The target is a bacterial HD domain-containing protein.

Target sequence: MTGLPEWAIVSDKRRAHIERVVALLHRWSEAMGVDAQTQTAWRDAGWWHDALRDADEASLRAFTGDLQRPVGLLHGPAAALRLEAHGETRGDVLEAIRWHTVGNRHWTQTGRALYMADFLEPGRAFMQADRAFLADRVPDAFDAVFRQVVRLRLEWTLREGKGLNPETVELWNVVR

Starting binder sequence: DEEFEVYVVDYLGSSSSKGDDVIIVIILEDGLMLLKEVDRSEVDVDDEAAVRRAARAYIRRVRQ

Folding the sequences together gives this model.
Amino acid sequence: MTGLPEWAIVSDKRRAHIERVVALLHRWSEAMGVDAQTQTAWRDAGWWHDALRDADEASLRAFTGDLQRPVGLLHGPAAALRLEAHGETRGDVLEAIRWHTVGNRHWTQTGRALYMADFLEPGRAFMQADRAFLADRVPDAFDAVFRQVVRLRLEWTLREGKGLNPETVELWNVVR
Amino acid sequence: DEEFEVYVVDYLGSSSSKGDDVIIVIILEDGLMLLKEVDRSEVDVDDEAAVRRAARAYIRRVRQ
């Protein structure tokens, strides 16, 4: 079974989140009839996106060489770099993982799918009915749901007045 | 007048060394999101009217 890489640093709760993300991506890829290569990319992006989520700050800064950005933005880049070092060459998988916390205006469908699954997986308490509704619509309205997920994540940030990322603004301006 | 939403946020790309790590975010009627960095010495970010005036001035420059 493909799963977490041996170098993963995740708690049991993080593993459960990852499994729910993978399950959504599988469900959507089946319903949409994507080809086997695409389905594999979505599954792997799901399994690997949070692989270093519970690594400590010193490790994350060492893995990325990034001493400036908030630590919560580092586990995606760190996992992508680690995957590259272990031979991963699929650009869509790497870029989905690298940017999953902030978004990327240049994403292919893989990055967009991961971003939605990360937000819409059923294990979080907030907005459960709305998120379940959106998750069910992804196969039939992929782009519209993606735009709505970007909007919802931005609205949350704007209401709190904190942590706005330039990448998220750029993504929104592409999909609005 | 074009309607817009405006928010004052912390922006992770801002330079804090100048004391203007505050951004006004403007969302236009067509959904376009604009960012304008503001200096707290020039715009009172706690004054909604001042923030809206700064936003409108910026919108005019962008929409020319």
């Amino acid at each position: 079974m493909t799963g977490l890489p041996e170098w993963a640093i995740v708690s049991d709760k993080r593993r459960a989140h990852i499994e729910r993300v993978v399950a959504l991506l599988h469900r959507w890829s089946e319903a949409m009839g994507v080809d086997a290569q695409t389905q594999t990319a979505w599954r792997d992006a799901g399994w690997w996106h949070d692989a270093l989520r519970d690594a400590d700050e010193a490790s994350l800064r060492a893995f990325t060489g990034d001493l400036q950005r908030p630590v919560g933005l580092l586990h995606g880049p760190a996992a992508a770099l680690r995957l590259e070092a272990h031979g991963e060459t699929r650009g869509d998988v790497l870029e989905a993982i690298r940017w999953h916390t902030v978004g990327n205006r240049h994403w292919t469908q893989t990055g967009r799918a991961l971003y939605m699954a990360d937000f819409l997986e059923p294990g979080r308490a907030f907005m459960q009915a709305d998120r379940a509704f959106l998750a069910d619509r992804v196969p039939d309205a992929f782009d519209a749901v993606f735009r709505q997920v970007v909007r919802l994540r931005l609205e949350w940030t704007l209401r709190e007045g904190k942590g706005l990322n330039p990448e998220t603004v750029e993504l929104w301006n592409v999909v609005r | 007048d074009e309607e817009f939403e405006v928010y004052v946020v912390d922006y992770l790309g801002s330079s804090s060394s100048k004391g203007d790590d505050v951004i006004i975010v403007i969302i236009l009627e067509d959904g376009l999101m604009l960012l304008k960095e503001v200096d707290r010495s020039e715009v009172d970010v706690d004054d909604e009217a001042a923030v809206r005036r700064a936003a409108r001035a910026y919108i005019r420059r962008v929409r020319q």

All structures and binding outcomes here are computed, not measured.

## Mutant 1: V9T/M33R

Binder Val9, on strand 1, rests against target Gly161 and Leu164. Binder Met33, on strand 3, contacts target Leu154, Val169 and Trp172, and its backbone hydrogen-bonds to Asn173. Predicted binding is weaker, so the starting design remains the running best. The mutant cannot be placed reliably on the target. Both mutations bring polar groups into largely nonpolar contacts, so either could be responsible.

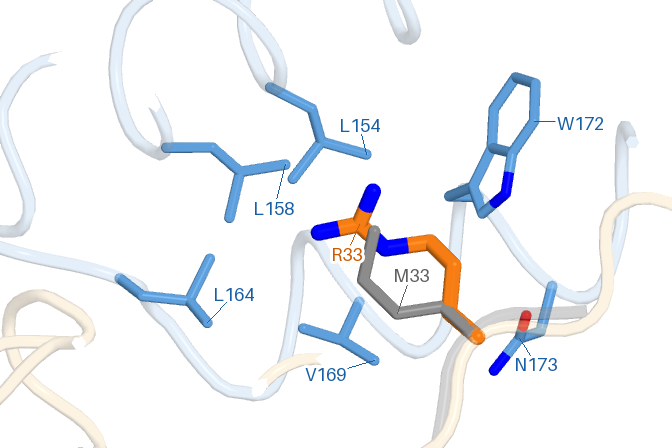
M33R overlaid on the earlier design's pose near target Leu154, Val169 and Trp172, with the old side chain gray, the new one orange and target residues blue. Each close-up shows one of several predicted models, with close polar atoms joined by dashes; the text follows the consensus of the predictions, so the two can differ.

## Mutant 2: L35A

Leu35, on the binder's third strand, touches target Val169. The mutant scores level with the running best and is not kept. Ala35 makes no lasting target contact, which suggests that the leucine contributes little in this design.

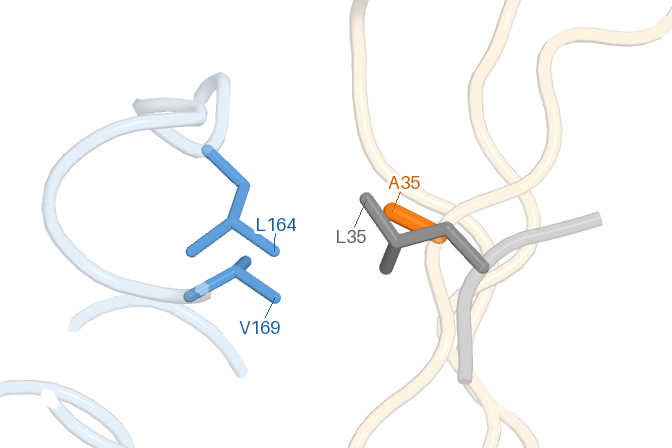
L35A beside target Leu164 and Val169.

## Mutant 3: L32Q

Binder Leu32, also on strand 3, lies against target Asn173 and Arg176. The predicted effect is neutral, and leucine stays. The contacts of Gln32 are uncertain, but with such polar neighbours the position may not need a hydrophobic side chain.

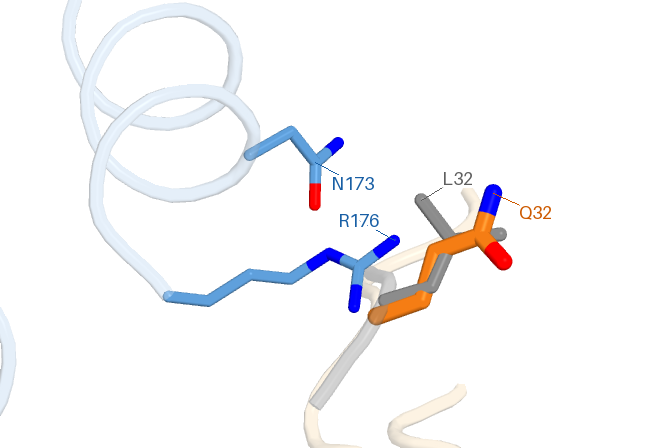
L32Q with target Asn173 and Arg176.

## Mutant 4: I27Y/L32W

Binder Ile27, on strand 2, only grazes target Leu158, while binder Leu32 meets target Asn173 and Arg176. The pair underperforms the running best in silico and is dropped. No dependable binding geometry emerges. Two large aromatic rings may crowd the interface, though their effects cannot be separated.

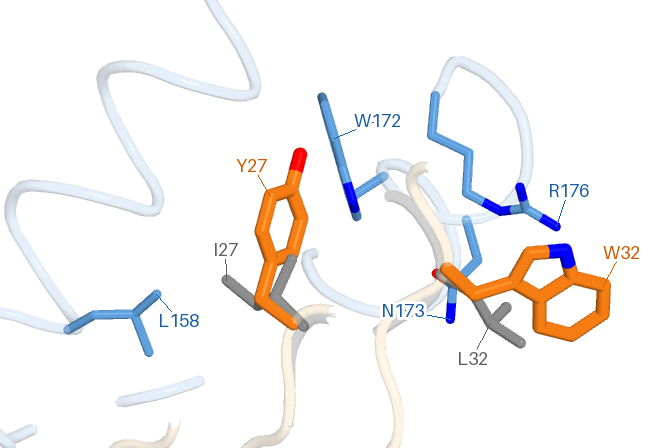
I27Y/L32W overlaid on the earlier pose, near target Leu158, Trp172, Asn173 and Arg176.

## Mutant 5: L12E/M33L

Binder Leu12, in a loop, touches target Pro70 and Gly163 and shares a backbone hydrogen bond with Leu164. Binder Met33 sits on the hydrophobic patch of target Leu154, Val169 and Trp172. Predicted binding is essentially unchanged, and neither mutation is kept. The new contacts are unresolved. Leucine plausibly preserves the nonpolar character of position 33, and a backbone bond at position 12 need not depend on the side chain.

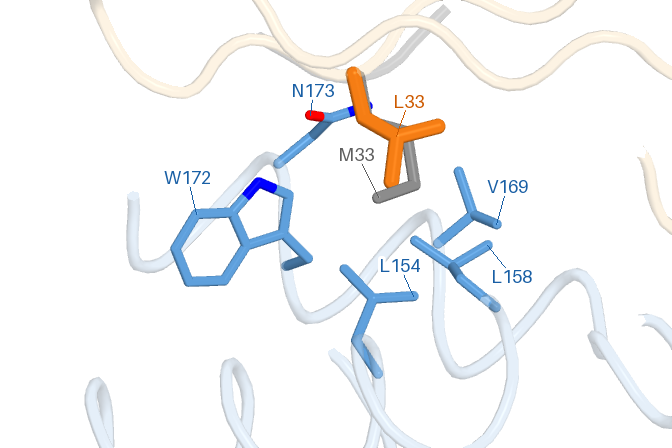
M33L among target Leu154, Val169 and Trp172.

## Mutant 6: I27M/D30P

Binder Ile27 brushes target Leu158. Asp30, in a binder loop, holds target Arg176 through a salt bridge and a backbone hydrogen bond. The result is a predicted loss, and the running best stands. The mutant's placement is uncertain. Proline removes the negative charge and restricts the loop, a likely cost, although Met27 may also contribute.

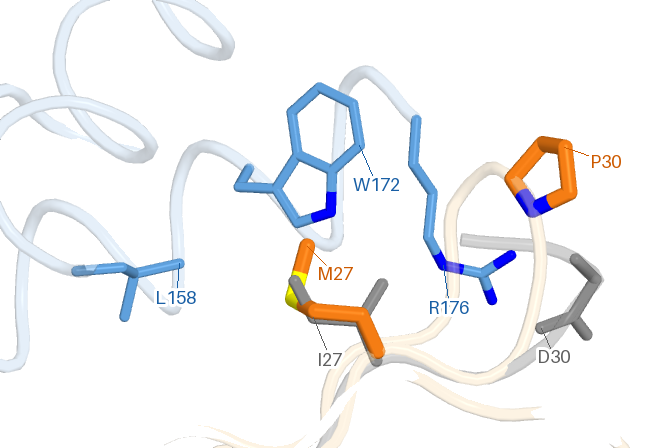
I27M/D30P overlaid on the earlier pose, with target Leu158, Trp172 and Arg176.

## Mutant 7: L12D/M33L

Aspartate replaces binder Leu12, next to target Pro70 and Gly163, and leucine again replaces binder Met33 on the hydrophobic patch. This mutant scores below the running best and is set aside. It differs from mutant 5 only in having aspartate for glutamate. Holding the charge closer to the backbone may suit this loop less, but there is no reliable model of the complex to confirm it.

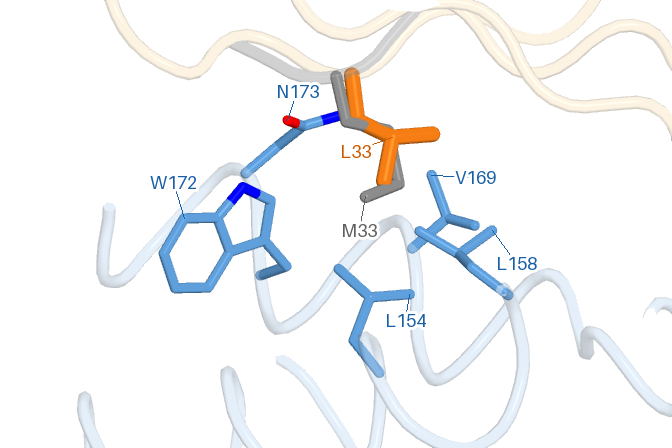
M33L facing target Leu154, Val169 and Trp172.

## Mutant 8: G13V/G31W

Gly13, in a binder loop, lightly touches target Pro166, and the backbone of binder Gly31, on strand 3, hydrogen-bonds to target Trp172. The predicted effect is negative, so both glycines stay. How the mutant would sit is unclear. Either site may need the small size or backbone freedom of glycine.

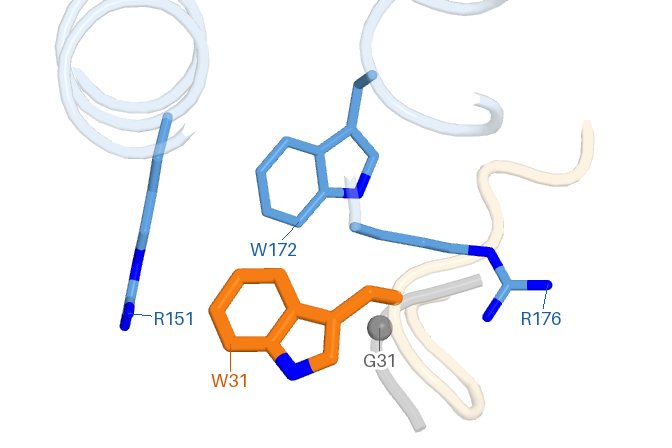
G31W overlaid on the earlier pose, near target Arg151, Trp172 and Arg176.

## Mutant 9: V9F/L32K

Binder Val9 contacts target Gly161 and Leu164, and binder Leu32 contacts target Asn173 and Arg176. Predicted binding is weaker than for the running best, and the pair is discarded. The new contacts cannot be assigned. Phenylalanine may be too bulky against the target loop, but this mutant does not separate it from the lysine.

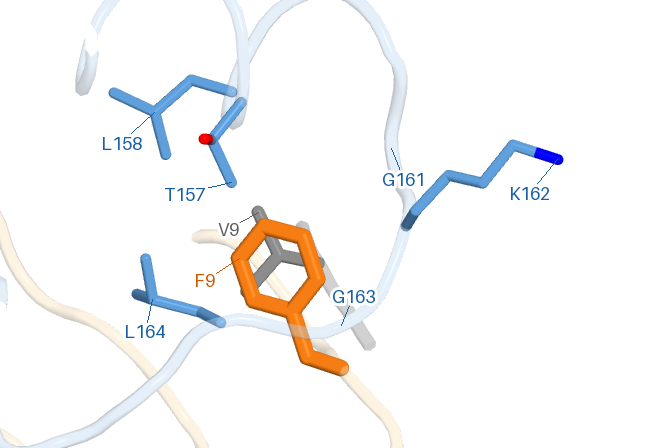
V9F beside target Leu158 and the loop from Gly161 to Leu164.

## Mutant 10: Y7L

Tyr7, on the binder's first strand, leans on target Leu158. Its replacement brings a predicted loss, so tyrosine is retained. No trustworthy pose is available for Leu7. The broad aromatic ring may cover the target leucine better than a shorter, branched side chain can.

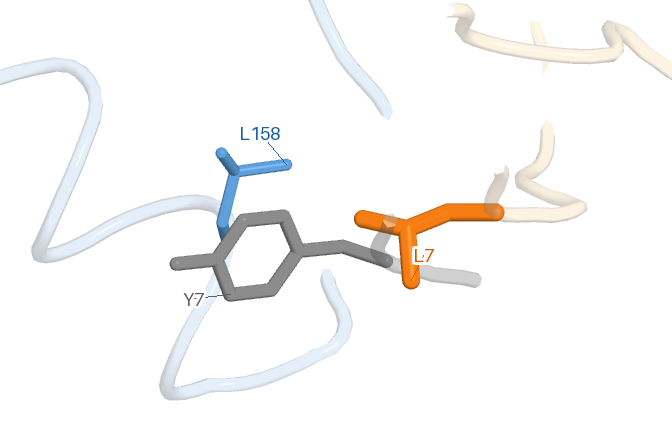
Y7L next to target Leu158.

## Mutant 11: V9H

Histidine replaces binder Val9 where it meets target Gly161 and Leu164. The mutant underperforms in silico and is not carried forward. Its contacts are uncertain. Threonine, phenylalanine and histidine here have all appeared in lower-scoring mutants, suggesting a preference for a compact nonpolar side chain, although only histidine is tested alone.

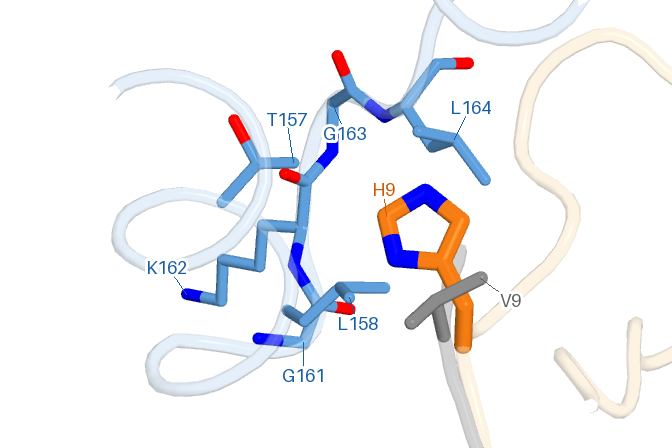
V9H overlaid on the earlier pose, by target Leu158 and Gly161 to Leu164.

## Mutant 12: L12R/M33F

Binder Leu12 lies by target Pro70 and Gly163, and binder Met33 by target Leu154, Val169 and Trp172. The pair scores below the running best and is dropped. With no well-defined complex, the cause stays open: arginine may be too long or too charged for the loop contact, or a rigid ring may fit the patch less well than flexible methionine.

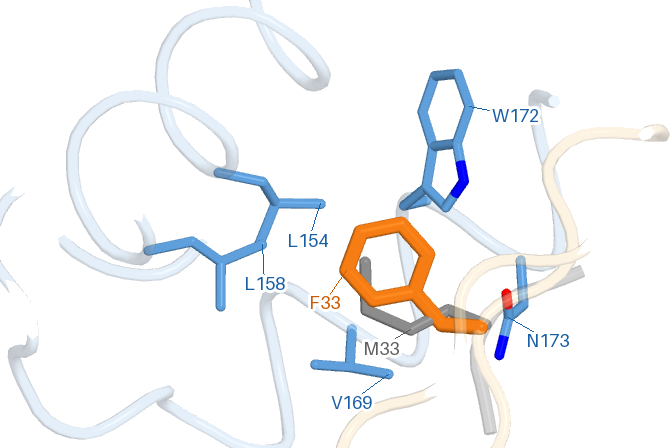
M33F with target Leu154, Val169 and Trp172.

## Mutant 13: L12A/L32K

Binder Leu12 touches target Pro70 and Gly163 and bonds to the Leu164 backbone, while binder Leu32 touches target Asn173 and Arg176. The predicted gain is large, and this mutant becomes the running best.

Ala12 gives up target Pro70 but keeps Gly163 and the backbone bond. Lys32 lies against target Arg176, despite their like charges. Elsewhere, binder Asp10 gains a backbone hydrogen bond with target Gly163, and binder Ile23 and Leu35 now reach target Leu164. A smaller residue at position 12 may let the binder's strands settle closer to the target loop. Neither mutation is tested alone, however, and L32K also appears in the lower-scoring mutant 9, so the credit belongs to the pair.

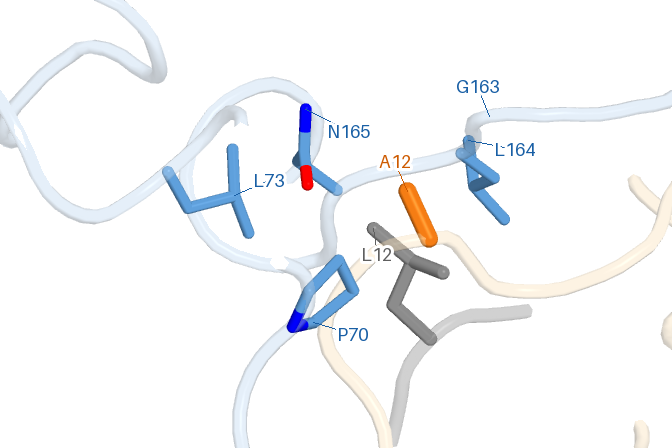
L12A near target Pro70, Gly163 and Leu164.

## Mutant 14: I23Q

In the running best, binder Ile23 on strand 2 rests against target Leu164. Predicted binding is stronger with glutamine, and I23Q is carried forward. Gln23 contacts target Gly163 and hydrogen-bonds to the Leu164 backbone. Binder Val9 shifts from target Leu158, Gly161 and Leu164 to Gly163, while binder Val25 picks up Leu164. The amide probably helps by satisfying a backbone group of the target loop, which isoleucine's side chain cannot do.

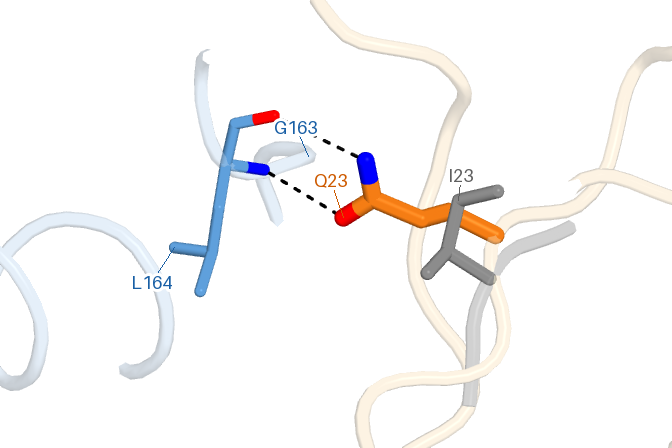
I23Q beside target Gly163 and Leu164.

## Mutant 15: D10P/M33I

Binder Asp10, on strand 1, has no persistent target contact in the running best. Binder Met33 still touches target Leu154, Val169 and Trp172 and bonds to Asn173. The pair outperforms the running best in silico, and both mutations are kept.

Pro10 sits against target Lys162 and forms a backbone hydrogen bond with Gly163. Ile33 loses Leu154 but retains methionine's other contacts. Binder Val9 regains target Gly161, and binder Ser15 now hydrogen-bonds to the backbone of target Gln68. Proline may hold its carbonyl in a useful orientation, and isoleucine generally suits strands, but the share of each is unknown.

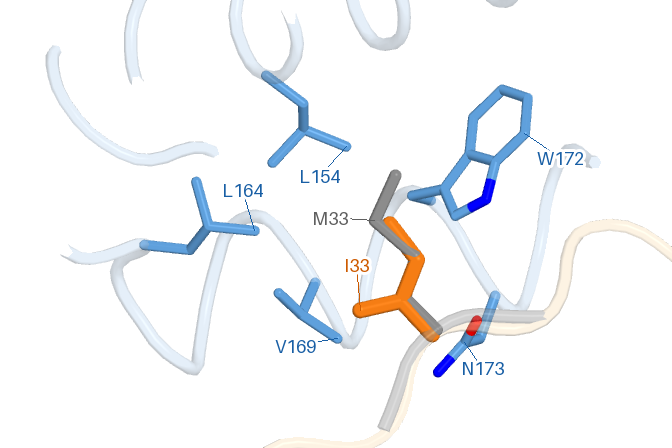
M33I among target Leu154, Val169, Trp172 and Asn173.

## Mutant 16: S17A/A49D

Binder Ser17 is in a loop and Ala49 is in the binder's helix, and neither engages the target consistently. Predicted binding is about the same, so the running best is unchanged. The new residues make no lasting contact either, which probably explains the neutral result.

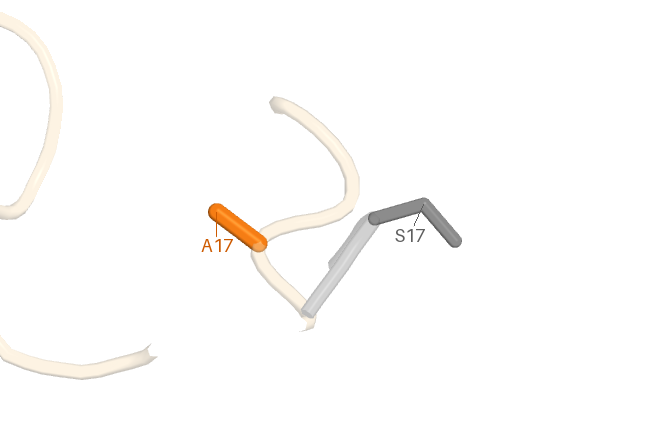
S17A, with no target residue close enough to be drawn.

## The final design and what the target wants

The overall best carries D10P/L12A/I23Q/L32K/M33I. It scores far above the starting design, and its interface is predicted with confidence.

Final sequence: DEEFEVYVVPYAGSSSSKGDDVQIVIILEDGKILLKEVDRSEVDVDDEAAVRRAARAYIRRVRQ

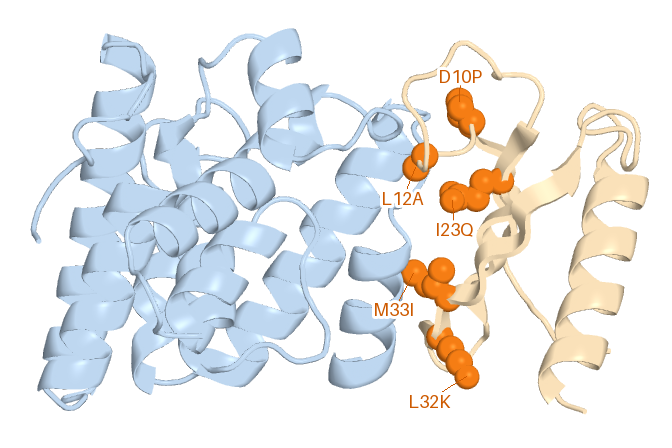
The final complex, with the target pale blue, the binder pale orange and side chains that differ from the start as orange spheres.

The predictions favor a binder that fits closely along the target loop from Gly161 to Leu164 and hydrogen-bonds to its backbone. On the binder, that means compact, nonpolar Val9, an amide at position 23, and the small Ala12 and rigid Pro10, each supported only as half of a pair. Binder Ser15 adds bonds to the target backbone at Gln68.

Against the target's helices, the predictions favor nonpolar cover: aromatic Tyr7 and aliphatic Val25 on target Leu158, and an aliphatic residue at position 33 on target Val169 and Trp172. Binder Gly31 supplies a backbone bond to Trp172, and acidic Asp30 pairs with target Arg176. Binder position 32 accepts a long polar side chain, while Leu35 appears dispensable, at least in the starting design.

The clearest things to avoid are histidine at binder position 9 and trading the ring at position 7 for leucine. Paired mutations also argue, less firmly, against aspartate or arginine at 12, proline at 30, arginine or phenylalanine at 33, and added bulk at 9, 13, 27, 31 or, as tryptophan, 32.